# Mutations in a minibinder against a Caldilinea response regulator

The surface covered by this 69-residue minibinder consisted mainly of one helix and the neighbouring loops of its target, a response regulator transcription factor from Caldilinea. All structures and binding outcomes here were predicted, not measured.

Target sequence: MWVAHRRDASFRRYLACDAQAPRTPLSVSRRKAMHVYARVSHARALRLVEALGYESIDVDLSCRNAMESTVLEECDLILLDVMDWTDAMQQYLVEWIRLHTFAPIIVMSKRSCRRNISSVLASGADAIVWLDDPFEVNLAHCEAILRRTNRP

Starting binder: GDEEERFLKFFDVGFTVAIEVFDIFKERRKDDDDDEDEEEAREIIEEVFRKMQKELRAFKRFRRRRQRR

This is the structural model for those sequences.
Amino acid sequence: MWVAHRRDASFRRYLACDAQAPRTPLSVSRRKAMHVYARVSHARALRLVEALGYESIDVDLSCRNAMESTVLEECDLILLDVMDWTDAMQQYLVEWIRLHTFAPIIVMSKRSCRRNISSVLASGADAIVWLDDPFEVNLAHCEAILRRTNRP
Amino acid sequence: GDEEERFLKFFDVGFTVAIEVFDIFKERRKDDDDDEDEEEAREIIEEVFRKMQKELRAFKRFRRRRQRR
Repeated sequence: MWVAHRRDASFRRYLACDAQAPRTPLSVSRRKAMHVYARVSHARALRLVEALGYESIDVDLSCRNAMESTVLEECDLILLDVMDWTDAMQQYLVEWIRLHTFAPIIVMSKRSCRRNISSVLASGADAIVWLDDPFEVNLAHCEAILRRTNRP
Repeated sequence: GDEEERFLKFFDVGFTVAIEVFDIFKERRKDDDDDEDEEEAREIIEEVFRKMQKELRAFKRFRRRRQRR
């Protein structure tokens, strides 16, 4: 039942886009994930986004005006790839993003880089994904988080 | 409105500057062979962001109170 309502809403939105956007692809817009990094990105982040079935929007925070609230509103997943940042920088980033979106925020890290896990989660991140773990573990963890988000 | 938008843009510029400063100190650390300067720079940057974080939280509370009405 709820699947049918969701499909109907997507269909209506799709038709509206067809009327306004001569552009393509018009088949099915993939949900968008924002991959946020500063200068250097980790290849596994893009691999995760692709495996989860999202279109990646890459945001490099070292660029001026890199993150805008309107782009955040279009994304259904936020993946933070700033593991070498200080805890305070990551906490501020998470809180700033949360001001503009309710989408899941997943923080990528390595155990050697993380000094205070609880502070980042307390700021509003939904999970930490450990690059030390096998990719399949990362993927399963992300899928579990996203499954909860998709259940009203 | 306009004031909220300027506030958020000001913080975005602050991010860019802070990242550049952090990257510069990381580069100097390689040359000095000691993390002393890098550690001091990280502490300064961290304190700046903690102050910005407090202001952001105060702004969020103010915003919530207005939205209740």

Each variant was made from the best design so far and compared with it. Mutations were always in the binder and were carried forward only where stated.

## Q53→L

Q53, in binder helix 3, had no assignable contacts because the starting design could not be placed reliably. With leucine, the modelled interface improved greatly, and the mutation was kept. L53 lay against target Q91, Y92 and E95, probably supplying a nonpolar anchor on that helix.

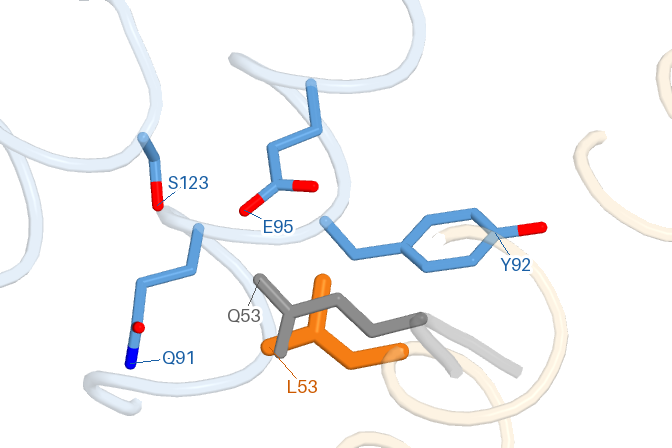
Q53→L beside target Q91, Y92 and E95, with the old side chain gray, the new one orange and target residues blue. Here and below, any dashes link polar atoms that lie close in one sampled model; the text counts only contacts that most of the models share.

## M52→W

M52, in helix 3, rested on target Y92. The variant ranked about level. Tryptophan touched the same tyrosine, so its larger ring found no new partner.

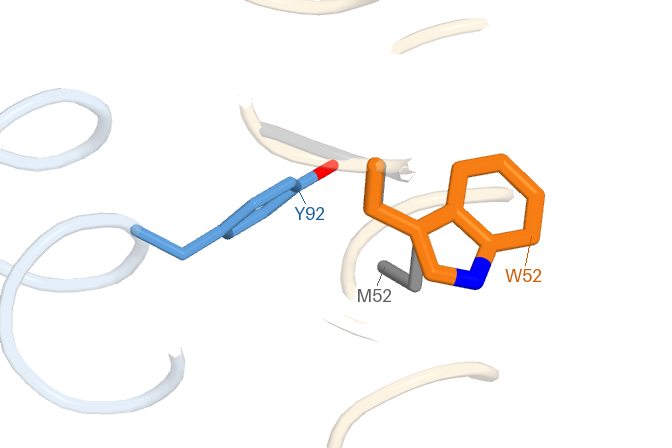
M52→W beside target Y92.

## F11→L, R57→Q and K60→R

Binder loop residue F11 touched target Y92, L93 and W96. In helix 3, R57 and K60 formed salt bridges with target E95, and K60 also reached its backbone and target L99. Together the mutations were predicted to weaken binding.

L11 traded its packing for a backbone hydrogen bond to target Y92. Q57 hydrogen-bonded to target E95, while R60 kept its salt bridge but lost the backbone bond. Binder R42 also lost a bond to target D84. Any of these losses could have contributed.

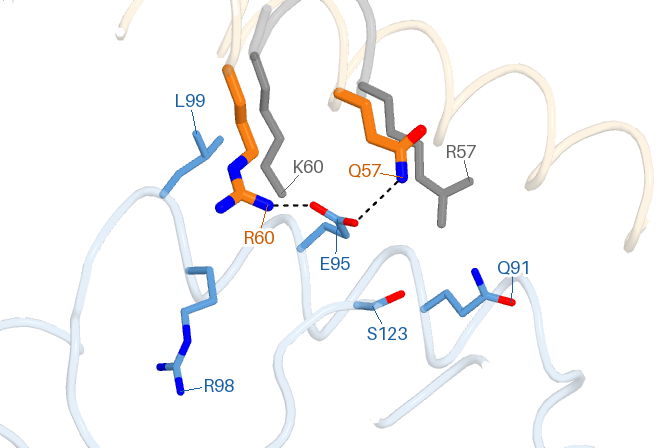
K60→R and R57→Q near target E95 and L99.

## R42→N

R42, in helix 3, hydrogen-bonded to the backbone of target D84 and lay against T86. The variant ranked lower. Asparagine only grazed target T86 and was probably too short to reach the backbone.

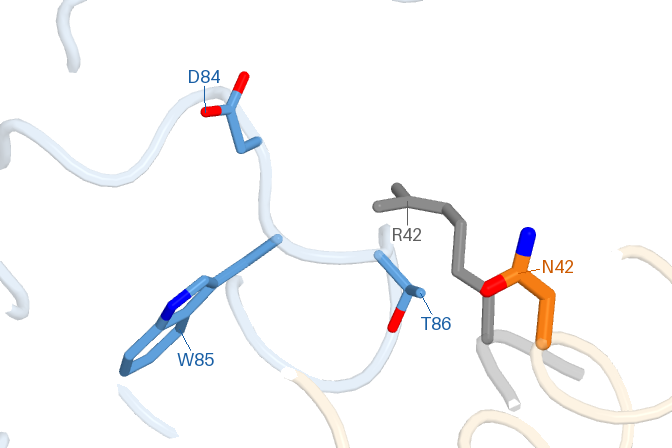
R42→N near target D84, W85 and T86.

## L53→P

L53 sat against target Q91, Y92 and E95. Proline was predicted to impair binding severely. No reliable placement remained, plausibly because proline lacks a backbone amide hydrogen and disrupted helix 3.

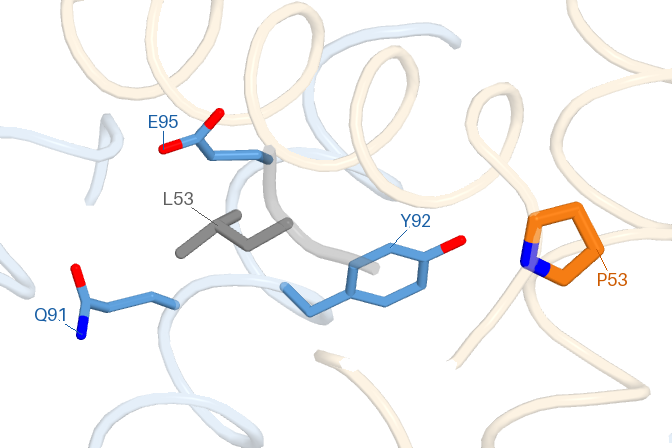
L53→P laid onto the earlier pose, with target Q91, Y92 and E95.

## E46→I

E46, in helix 3, hydrogen-bonded to target T86 and the backbone of D87 and A88. The modelled interface deteriorated sharply, leaving the binder's position uncertain. A carboxylate suits the exposed amides at the start of a helix, where isoleucine probably placed nonpolar bulk instead.

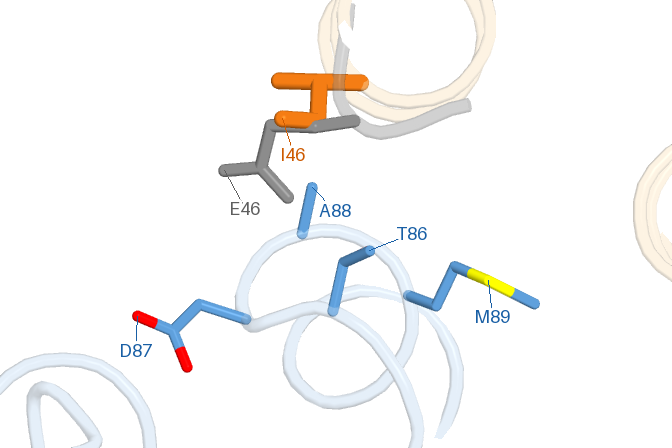
E46→I near target T86, D87 and A88.

## D12→N, L56→Y and F59→R

D12, in helix 2, brushed target N65 and A66. In helix 3, L56 nestled against target Y92, E95 and W96, and F59 grazed target L99. The variant ranked far lower and had no dependable pose. Crowding by Y56 was a possible cause, but it was not tested alone.

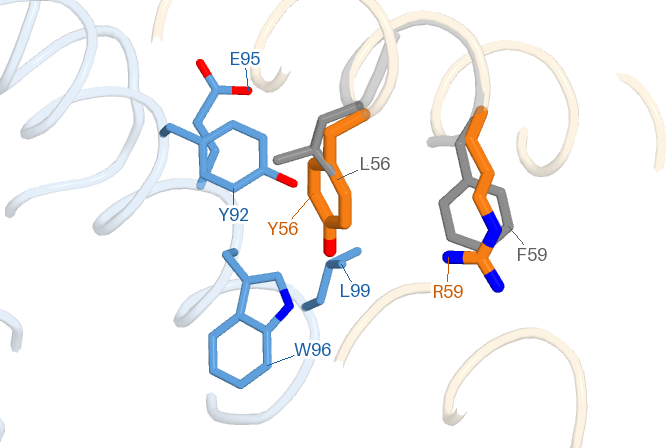
L56→Y and F59→R laid onto the earlier pose, with target Y92, E95, W96 and L99.

## F11→L, V21→I and E46→R

F11 touched target Y92, L93 and W96, V21 in helix 2 had no steady partner, and E46 bonded to target T86, D87 and A88. Predicted binding weakened greatly, and no clear pose emerged. Arginine could not accept glutamate's hydrogen bonds, a likely contributor among the three changes.

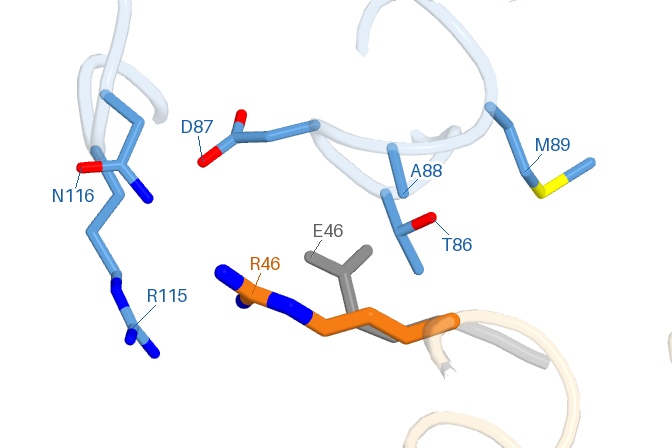
E46→R near target T86, D87, A88 and R115.

## A18→F, I19→M and K60→Y

In helix 2, A18 touched target M89, and I19 fitted against target A38, L61, S62 and W85. K60 paired with target E95. The modelled interface deteriorated badly, with no trustworthy contacts left to read. Added bulk in helix 2 or the missing positive charge might have been responsible.

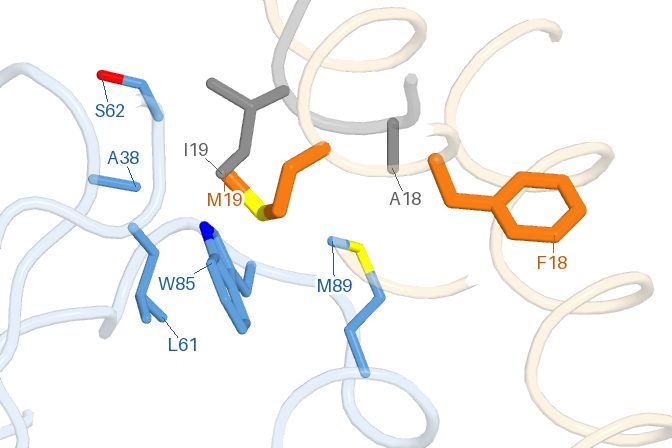
I19→M and A18→F near target A38, L61, W85 and M89.

## F49→H

F49, in helix 3, covered target A88, M89 and Y92. With histidine the design ranked far lower and could not be placed with confidence. The more polar ring was probably a poor match for this hydrophobic patch.

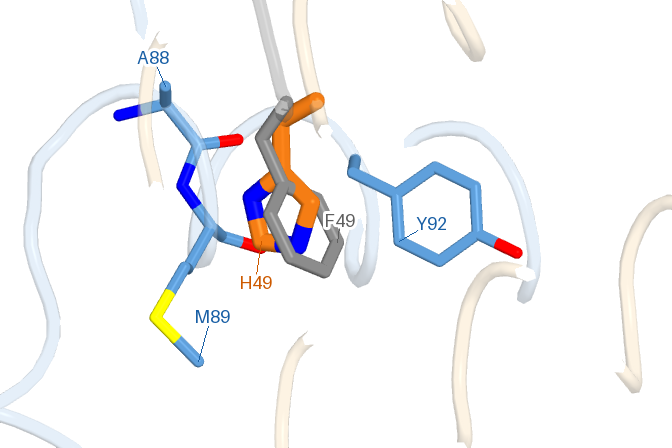
F49→H beside target A88, M89 and Y92.

## T16→D, R57→L and R63→I

T16, in helix 2, skimmed target L61 and R64. In helix 3, R57 paired with target E95 and R63 brushed target L99. Predicted binding was essentially unchanged.

D16 stayed peripheral, I63 had no steady partner, and L57 touched target E95 without a salt bridge. Binder F11 and D12 gained hydrogen bonds to target Y92 and W96, respectively. The bridge was apparently dispensable or compensated.

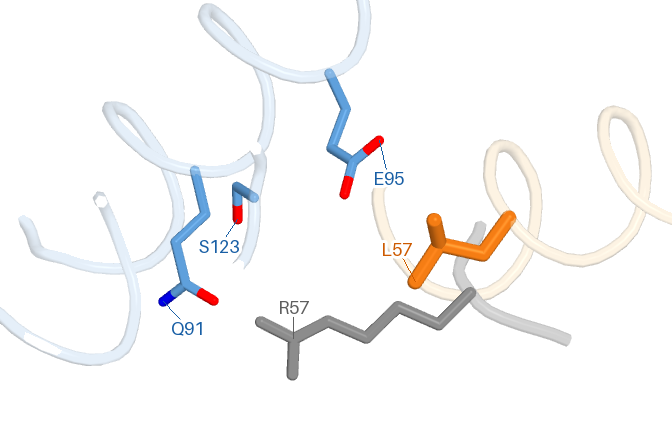
R57→L near target Q91, E95 and S123.

## I19→L, E46→A and F59→Y

I19 contacted target A38, L61, S62 and W85, E46 bonded to target T86, D87 and A88, and F59 grazed target L99. This combination was predicted to impair binding.

L19 retained only target L61 and W85, and A46 touched target T86 without hydrogen bonds. These losses seemingly outweighed closer packing of Y59 on target L99 and a new backbone bond from F11 to target Y92.

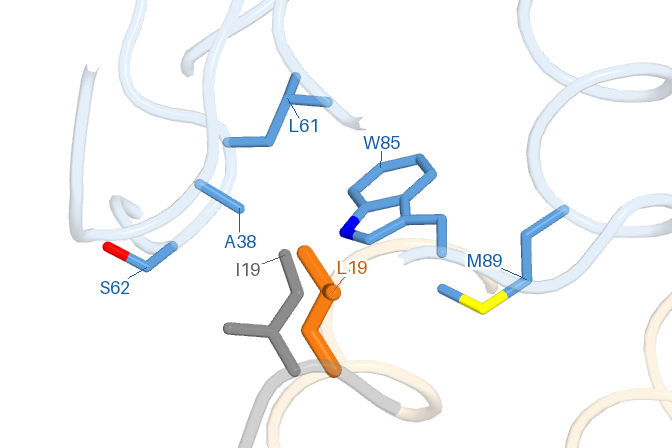
I19→L among target A38, L61, S62 and W85.

## I45→Y

I45, in helix 3, leaned on target M89. The modelled interface deteriorated with tyrosine. The ring made no steady target contact, perhaps because it could not fit the space isoleucine had filled.

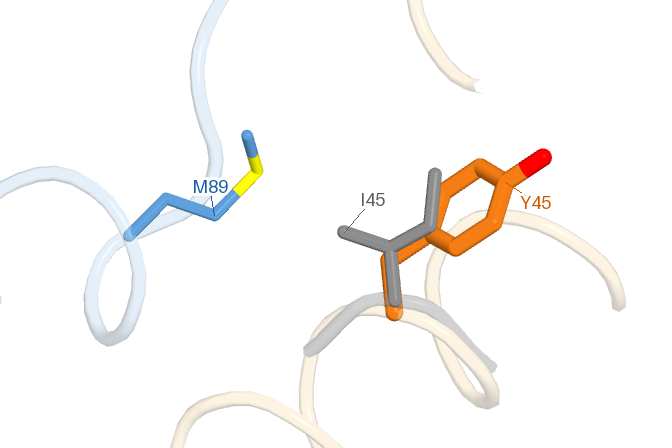
I45→Y near target M89.

## F22→K, E46→R and M52→L

F22, in helix 2, lay on target W85 and M89, E46 bonded to target T86, D87 and A88, and M52 touched target Y92. The variant ranked far lower, with no reliable pose. A charge beside hydrophobic residues and the loss of the carboxylate were both plausible causes.

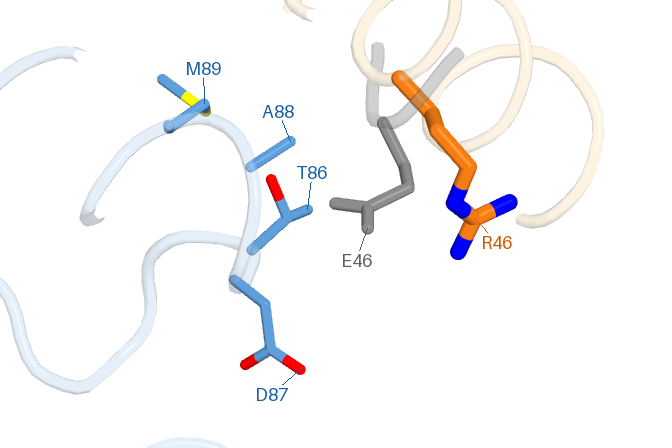
E46→R near target T86, D87, A88 and M89.

## F11→H, F15→T and E46→R

F11 touched target Y92, L93 and W96, while F15, in helix 2, met target W85, M89, Y92 and L93. E46 bonded to the start of the target helix. The mutations were predicted to weaken binding greatly, and the pose became uncertain. Lost hydrophobic packing may have compounded the charge reversal.

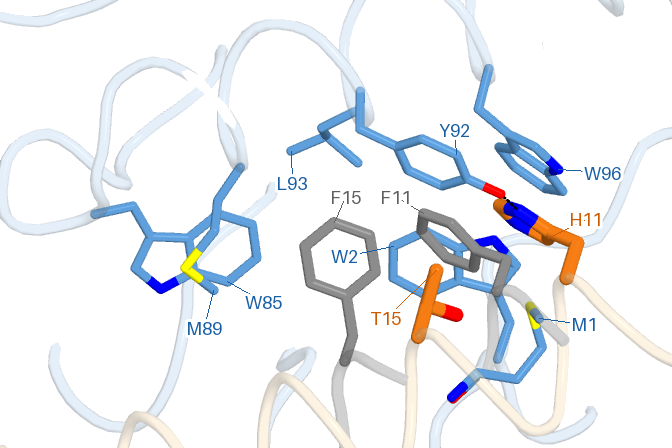
F11→H and F15→T near target W85, M89, Y92, L93 and W96.

## E46→L

E46 made hydrogen bonds with target T86, D87 and A88. With leucine the design ranked far lower and lacked a credible placement, as with isoleucine. Since the alanine-containing variant had kept a pose, nonpolar bulk here may have added to the cost of losing those bonds.

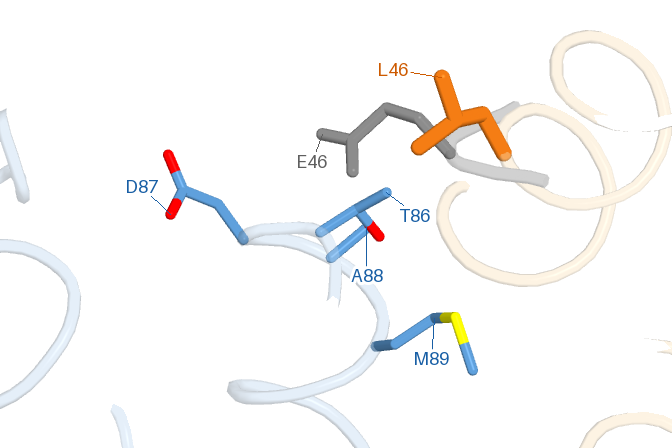
E46→L near target T86, D87 and A88.

## F22→Y, F49→M and R63→K

F22 rested on target W85 and M89, F49 covered target A88, M89 and Y92, and R63 brushed target L99. The modelled interface deteriorated.

Y22 contacted target D84 and W85 but left M89, and neighbouring binder D23 stopped packing against target R39. M49 kept phenylalanine's partners, and K63 had no steady contact. The rearrangement around Y22 or the loss of F49's ring could have accounted for the decline.

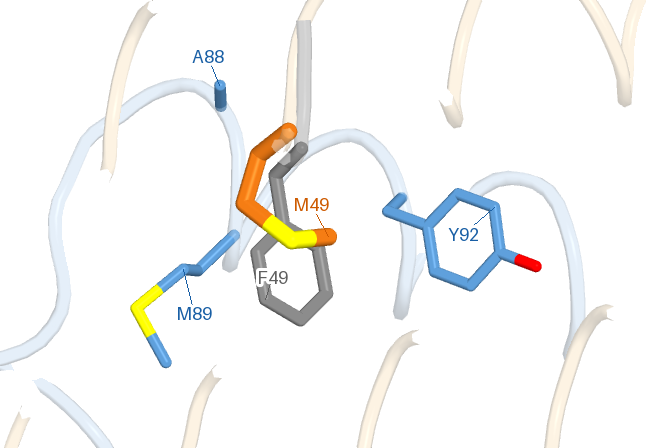
F49→M beside target A88, M89 and Y92.

## F11→L, T16→Y and F22→L

F11 touched target Y92, L93 and W96, T16 skimmed target L61 and R64, and F22 rested on target W85 and M89. The mutations were predicted to strengthen binding greatly, and all three were kept.

Y16 packed against target S62 and R64, while L11 retained only target Y92 and L22 only target M89. New backbone hydrogen bonds joined binder F7 and K9 to target W96, and binder L8 to target H100. Tyrosine's reach and the smaller leucines may have let the binder settle more closely. No single mutation could be credited, and F11→L had also appeared in lower-ranked variants.

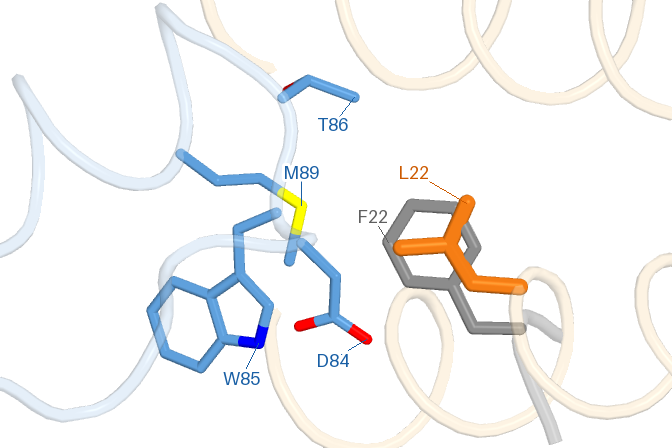
F22→L near target W85 and M89.

## L22→H, D23→N and Q67→E

In helix 2, L22 touched target M89 and D23 formed a salt bridge with target R39. Q67, in helix 3, had no steady partner. The variant ranked far lower.

The binder shifted, H22 only brushed target A38 and W85, and neither N23 nor E67 held a contact. The backbone bonds from binder F7, L8 and K9 disappeared. Removing a hydrophobic contact and an adjacent charge pair probably loosened helix 2.

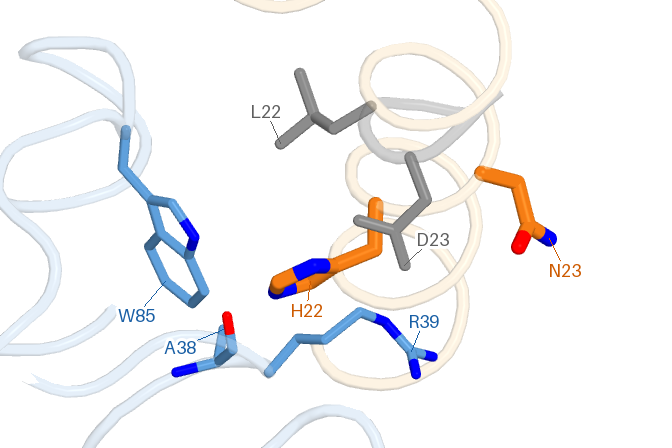
L22→H and D23→N near target A38, R39 and W85, with the old binder laid onto the new pose.

## The design with F11→L, T16→Y, F22→L and Q53→L

The best design overall carried these four mutations. It ranked far higher than the start and had a confidently predicted interface.

Final binder: GDEEERFLKFLDVGFYVAIEVLDIFKERRKDDDDDEDEEEAREIIEEVFRKMLKELRAFKRFRRRRQRR

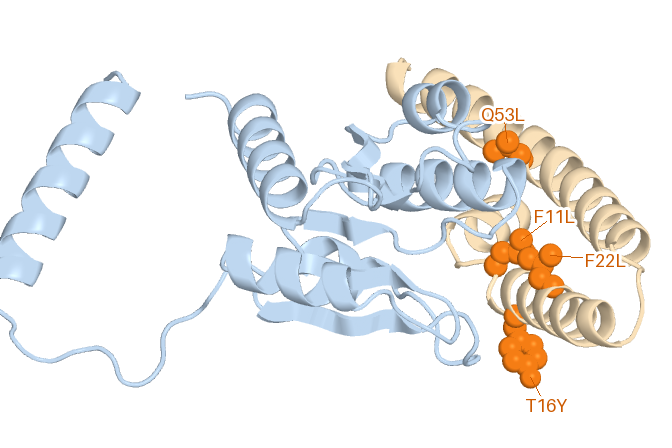
The final complex, with the target pale blue, the binder pale orange and side chains that differ from the start as orange spheres.

## What this target wanted from a binder

The predictions favored hydrophobic coverage of target W85, M89, Y92, L93 and W96. Single mutations supported leucine at binder position 53, phenylalanine at 49 and isoleucine at 45. Binder F15, A18, I19 and L56 extended this face but were changed only in combinations, and L11, Y16 and L22 were favored as a set.

Around that face, the predictions favored polar groups matched to the target backbone: glutamate at binder position 46 for the start of the helix, and arginine at 42 for the preceding loop. Salt bridges from binder D23 to target R39 and from binder K60 to target E95 had less direct support.

The changes to avoid, by these predictions, were proline at binder position 53, histidine at 49, tyrosine at 45, a short side chain at 42, and bulky nonpolar residues or, probably, arginine at 46.